UvsY from Emdodecavirus is a phage recombination mediator protein, and the sequence used here may cover just one domain of it. The site is a mostly helical surface, with a short loop and the N-terminus also contributing, and the binder is a 77-residue helical minibinder. All structures and binding outcomes below are computer predictions, and none comes from an assay.

Target sequence: MATIEELHSEWGVDGQIDMTNISRESANIPFLHNKYFTKMSNEHLKLKKYRADYKKLIRLKEDYFKGMLDPEELKELGWKPCALKVRPTEINKYVETDDDVINMSLKIGYQESIVEFLESIVKQINNRGFQLKTIVDFEKFKHGVN

Starting design: SLDRPETKAQRKRARKALFRFIERTKDPGTRSKLRAIAVFIYISKPAGSEVIEFARELLDDKDVVEEVIRNVREARQ

Here is the predicted structure of the unmutated complex.
């Protein structure tokens, strides 16, 4: 369980390069990759689950506004019977503005931001070996080593 | 424990506990979020740990989150 702020803070530490020990930084790349790739994979699976749930919620709300949910289902959801006679052309409007739909959409948006950040981190780690080589090459140039 | 799938009865008890919590909650934003958690339980059929995680990410108030956690744990008894 990680907030976007916690991930930013964690990567802010892990992403630093100790310029006095490039050998150790290079050796640590596989560990960083495993750590963040695992986080990314887990959060991506969670995003897929939320998107599937969103589709189920949309269908459930469509059925609700059509008056097609039976009393037992309404009771289990804690919903009152729909008092409105909603025309088929209006159903999307009511579903889109429904509080449960909006809350789930916001949750998905937050989860998308987490996955996007982790994807960015993994890309940086994939490129980290080149970064370290560039640092070593510059140090050689500064000291006249060829 | 909370990582294992819950039975249909356990999920129903958790939803009923949330409905009681919603009834005694006055803040409209909090009530809306608690309703969203109850719907999540119904649709997603989540493990208890998944409910707690969903609640922590959705709710700002730690006292409210702890009440949700208590409801989830009691529903499994």
């Amino acid at each position: 369980m990680a907030t976007i702020e916690e991930l930013h803070s964690e990567w802010g530490v892990d992403g630093q390069i100790d310029m006095t020990n490039i050998s150790r930084e290079s050796a640590n790349i596989p560990f960083l990759h495993n750590k963040y790739f695992t986080k990314m994979s887990n959060e991506h699976l969670k995003l897929k689950k939320y998107r599937a749930d969103y589709k189920k919620l949309i269908r459930l709300k469509e059925d609700y506004f059509k008056g097609m949910l039976d009393p037992e289902e309404l009771k289990e959801l804690g919903w009152k019977p729909c008092a409105l006679k909603v025309r088929p052309t209006e159903i999307n409007k009511y579903v889109e503005t429904d509080d449960d739909v909006i809350n789930m959409s916001l949750k998905i948006g937050y989860q998308e931001s987490i996955v996007e950040f982790l994807e960015s981190i993994v890309k940086q780690i994939n490129n980290r070996g080149f970064q370290l080589k560039t640092i070593v090459d510059f140090e050689k140039f500064k000291h006249g080593v060829n | 424990s909370l990582d294992r799938p819950e039975t249909k009865a356990q999920r129903k008890r958790a939803r009923k506990a949330l409905f009681r919590f919603i009834e005694r909650t006055k803040d409209p934003g909090t009530r809306s979020k608690l309703r969203a958690i109850a719907v999540f339980i119904y649709i997603s059929k989540p493990a208890g740990s998944e409910v707690i995680e969903f609640a922590r990410e959705l709710l700002d108030d730690k006292d409210v989150v702890e009440e949700v956690i208590r409801n989830v744990r009691e529903a499994r008894q």

At the start, binder helix 2 supplies much of the interface through S32, V39, F40, Y42, I43 and S44. Helix 1 reaches the target's E76 to G78 stretch, and helix 3 brings glutamates up to target K46 and K107. Each trial is compared with the parent sequence, meaning the best design so far.

Trial 1 is R35F, at a helix 2 arginine that only grazes target D100. It is predicted to be very harmful, and the binder can no longer be placed reliably on the target. So light a contact hardly explains this, though trading a positive charge for an aromatic ring beside an aspartate may contribute.

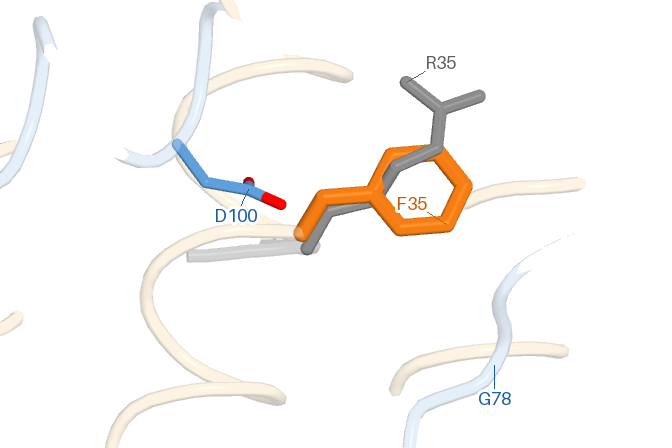
R35F near target G78 and D100, with the old side chain in gray, the new one in orange and target residues in blue. Each close-up shows one of several predicted models, with close polar atoms joined by dashes; the description keeps to bonds found in a majority of the models.

Trial 2, Y42L, changes a helix 2 tyrosine that lies against target L60, E76 and L77 and hydrogen bonds to E73. The result is a large predicted loss, with no dependable binding mode. Leucine is still hydrophobic but lacks both the broad ring and the hydroxyl, either of which may matter on this partly oily, partly acidic patch.

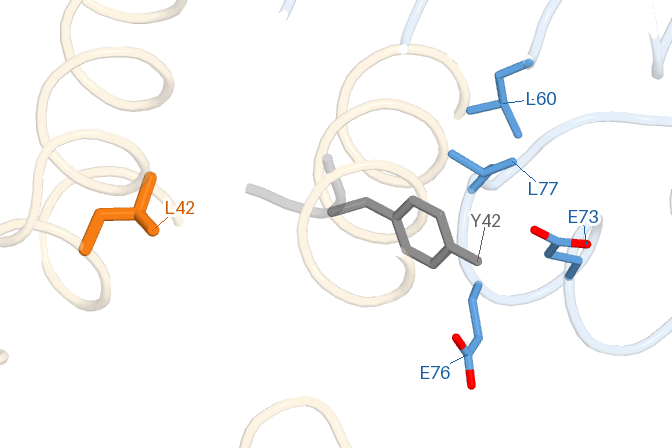
Y42L laid onto the earlier pose, with target L60, E73, E76 and L77.

In trial 3, S44H replaces the helix 2 serine that hydrogen bonds to target D53. This is predicted to be very harmful and leaves the binder's position uncertain. Histidine can form hydrogen bonds too, but it is probably too bulky to do so in a space that suits serine.

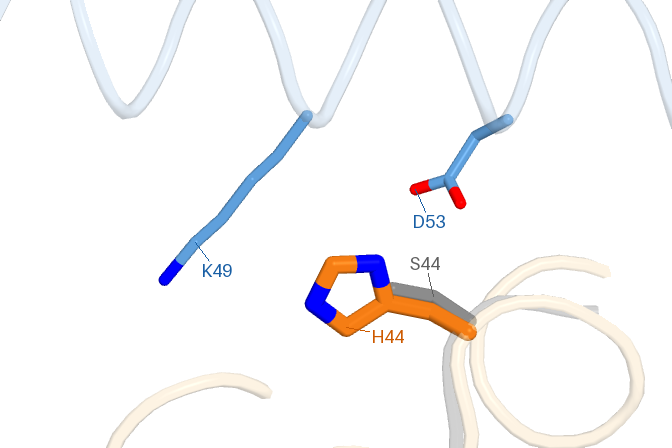
S44H beside target K49 and D53.

Trial 4 moves one residue back with I43H. The isoleucine nestles among target D53, K56, L57 and L60. A large predicted loss follows, and no convincing complex forms. A polar ring is presumably a poor match for the leucines and the aliphatic stem of the lysine.

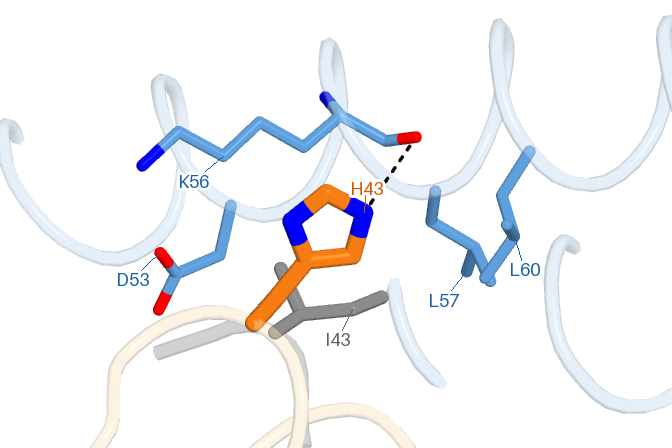
I43H among target D53, K56, L57 and L60.

Trial 5 combines F40Y+Y42R+E57K. On helix 2, F40 touches target Y50 and Y42 covers the patch around target L77, while E57 on helix 3 forms salt bridges with target K46 and K107. The set is predicted to be very harmful, with no trustworthy placement. Pointing a lysine at other lysines could be repulsive, but the mutations cannot be judged separately.

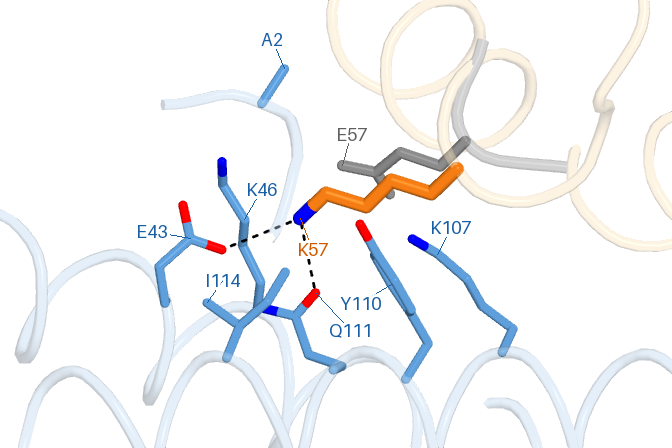
E57K with nearby target residues, including K46, K107 and Y110.

Trial 6 is R15K on helix 1, where the arginine forms a salt bridge with target E76 and hydrogen bonds to its backbone. The outcome is a predicted loss. Lysine keeps the salt bridge but drops the backbone bond, which suggests that arginine's branched guanidinium group offers something beyond charge.

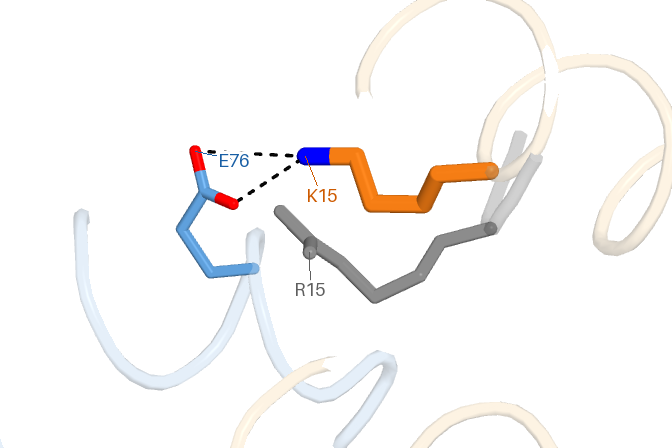
R15K next to target E76.

Trial 7, R35K, returns to the arginine at the fringe of target D100. It is predicted to be very harmful, and the complex is again poorly defined. Since lysine keeps the charge, charge loss cannot account for both this and R35F. Arginine's shape or its role within the binder may matter, but the contacts do not settle it.

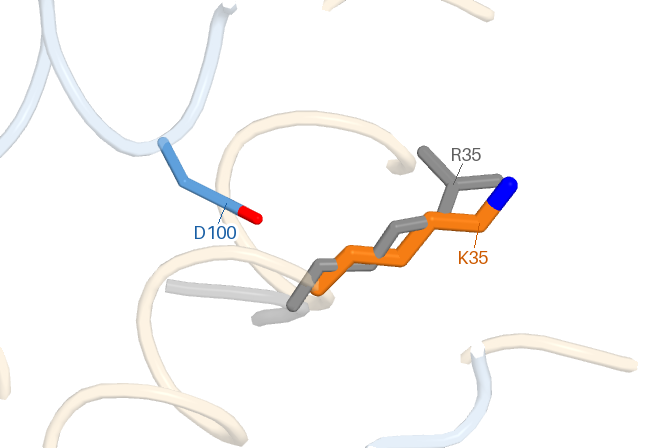
R35K laid onto the earlier pose, with target D100.

In trial 8, F19Y adds a hydroxyl to the helix 1 ring that rests on target L77 and G78. This is predicted to be harmful. The tyrosine keeps those contacts and hydrogen bonds to the L77 backbone, and binder R35 gains a salt bridge with target D100, but binder V39 parts from target W79. The new polar contacts may not repay the lost hydrophobic one.

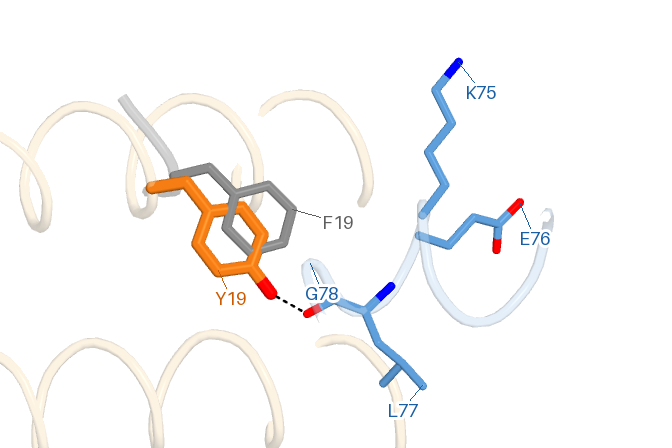
F19Y alongside target K75, E76, L77 and G78.

Trial 9 is F19R+Y42R+E57F, replacing both rings that touch target L77 and the glutamate paired with target K46 and K107. Together they give a predicted loss. R19 only brushes target K75 and E76, R42 forms a salt bridge with E76 and touches L77, and F57 lies against target L106, K107 and Y110. Polar contacts appear elsewhere, but binder R15 loses its backbone hydrogen bond. Crowding arginines around target E76 is one possible cause.

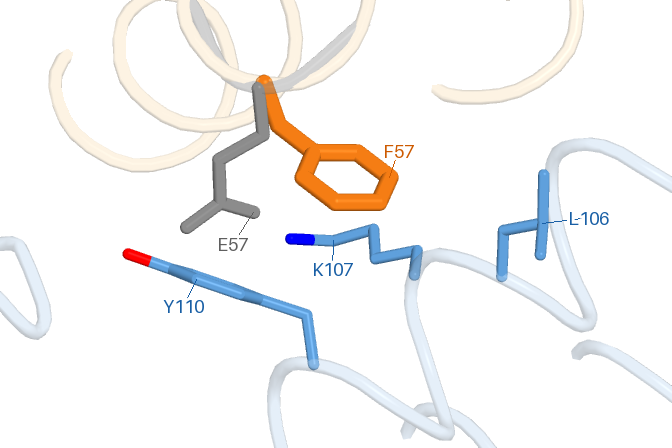
E57F with target L106, K107 and Y110, the old binder laid onto the new pose.

Trial 10 is P5L+F21L+E57H. Neither P5, in a loop, nor F21, in helix 1, has a lasting target contact, while E57 has its salt bridges to target K46 and K107. The combination is predicted to be helpful and becomes the parent sequence. H57 now leans on target Y110, and binder E53 loses its salt bridge to K46. Along helix 2, S32 gains a hydrogen bond to target D99, V39 reaches target L77 and F40 reaches target M104. That helix may be seated better, though this trial cannot say which mutation is responsible.

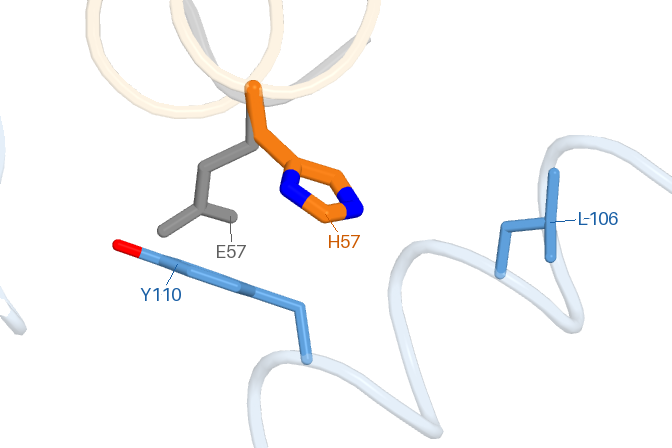
E57H with target L106 and Y110, the old binder laid onto the new pose.

Trial 11 brings R15H+I43R+R56S. In the parent sequence, R15 holds target E76, I43 sits by target D53, K56, L57 and L60, and R56 on helix 3 just reaches target M1 and A2. The predicted loss is large, and no reliable arrangement emerges. This agrees with the earlier single mutations at binder positions 15 and 43, without showing what R56S does.

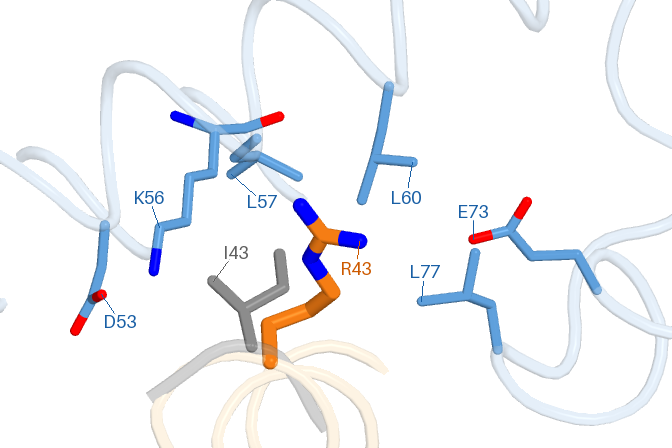
I43R laid onto the earlier pose, with target residues including D53, K56, L57 and L60.

Trial 12, E6M, alters a residue in the binder's N-terminal loop that makes no consistent contact with the target. It gives a predicted gain and is carried forward. The methionine makes no steady contact either, so the interface offers no explanation. An effect on the binder's own conformation or net charge is possible.

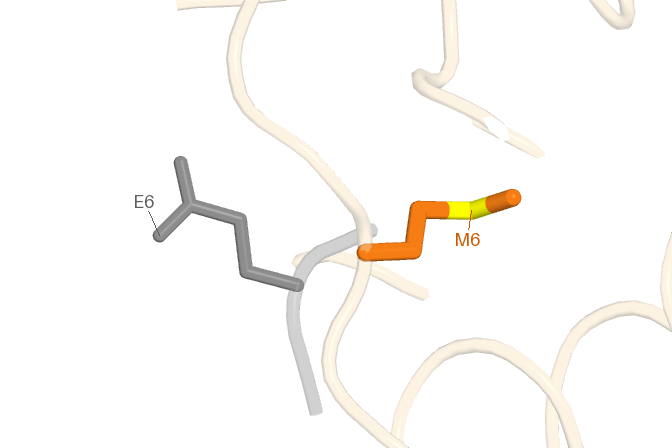
E6M, with no target residue close enough to be drawn.

In trial 13, F40L shrinks the helix 2 side chain that now spans target Y50, M104 and K107. It is predicted to be very harmful. Leucine touches target D53 instead, and although binder H57 picks up target K107, binder S32, I43 and E50 lose their respective contacts with target D99, L60 and K46. The ring probably helps position the surrounding interface.

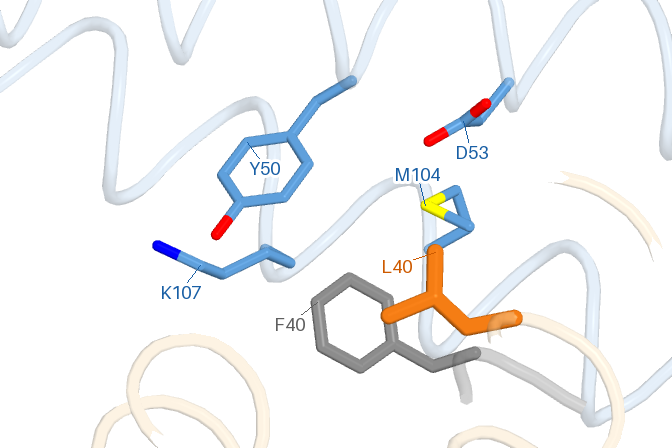
F40L with target Y50, D53, M104 and K107.

Trial 14 is F19R+V39L+F40Y. Beforehand, F19 covers target L77 and G78, V39 meets target L77 and W79, and F40 lies among target Y50, M104 and K107. The result is a large predicted loss, and the binder shifts. R19 hydrogen bonds to the backbone of target E76 as R15 loses that bond, L39 moves to target D100, and Y40 only skims target K107. New contacts elsewhere apparently fail to replace the hydrophobic ones, but no single mutation can be blamed.

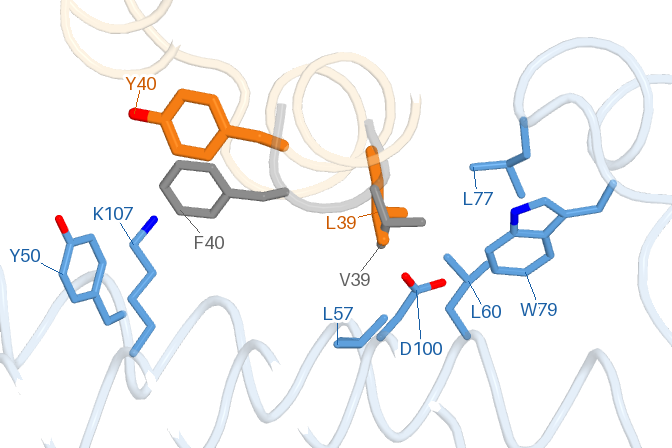
V39L+F40Y with target residues including Y50, L77, W79, D100 and K107.

Trial 15, E50Q, neutralizes a helix 3 glutamate that lies against target K46 and hydrogen bonds to target Y50. This is predicted to be very harmful. Glutamine keeps no stable contact, and binder F40 loses touch with target K107. Because the two side chains are nearly the same size, the negative charge near the lysine is the likely difference.

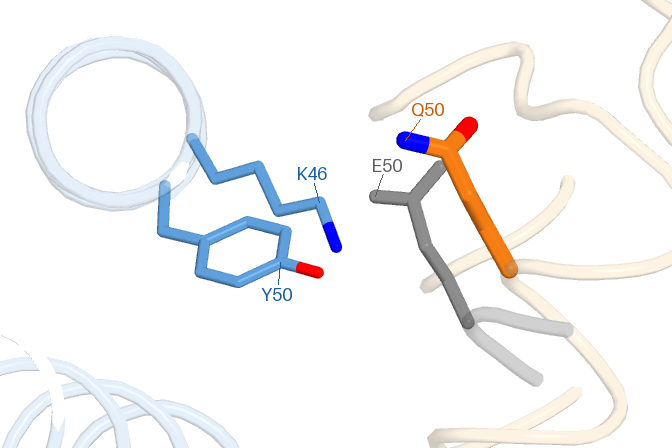
E50Q beside target K46 and Y50.

Trial 16 is H57E, which returns the histidine resting on target Y110 to the original glutamate. It is predicted to be helpful and is kept. E57 regains the salt bridge with target K107, still touches Y110 and hydrogen bonds to it through its own backbone. Binder R56 engages target M1 and A2, and V39 adds target D100, while I43 leaves target L57 and L60. Charge pairing plausibly explains the gain. It also suggests that the benefit in trial 10 comes from P5L, F21L or both, although E6M has since changed the background.

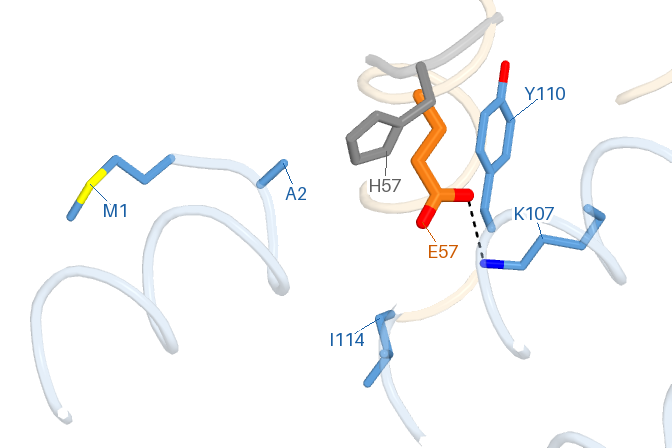
H57E with target M1, A2, K107, Y110 and I114.

The best design overall is P5L+E6M+F21L, a large predicted gain over the start, even though none of these positions shows a steady target contact.

Final design: SLDRLMTKAQRKRARKALFRLIERTKDPGTRSKLRAIAVFIYISKPAGSEVIEFARELLDDKDVVEEVIRNVREARQ

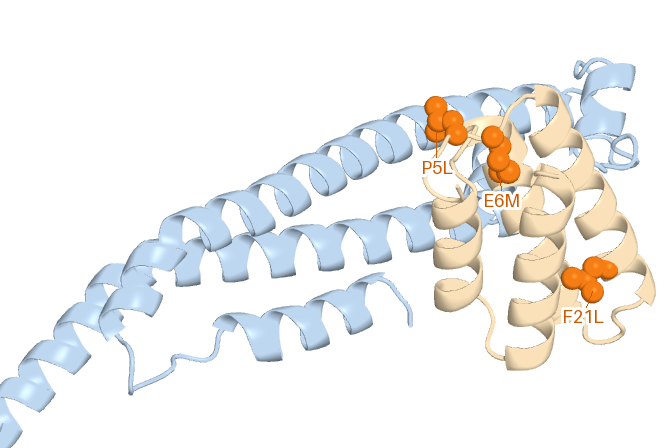
The final complex, with the target in pale blue, the binder in pale orange and side chains that differ from the start as orange spheres.

For this target, the predictions favor a hydrophobic face on binder helix 2: phenylalanine at 40 against target Y50, M104 and K107, tyrosine at 42 by target E73 and L77, and isoleucine at 43. Valine at 39 fits by target W79, though it is never mutated alone. The same helix does best with a small serine at 44 for target D53 and, for unclear reasons, arginine at 35. On helix 1, the favored residues are arginine at 15 for target E76 and phenylalanine at 19 over target L77 and G78. On helix 3, they are glutamates at 50 and 57, facing target K46 and K107.

The predictions argue against shrinking the aromatic residues at 40 and 42, making the hydrophobic contacts more polar, adding bulk at 44 or removing the charge at 50. Even arginine to lysine is disfavored at 15 and 35. They favor keeping these interface side chains and looking for gains away from the contact surface, at binder positions such as 5, 6 and 21.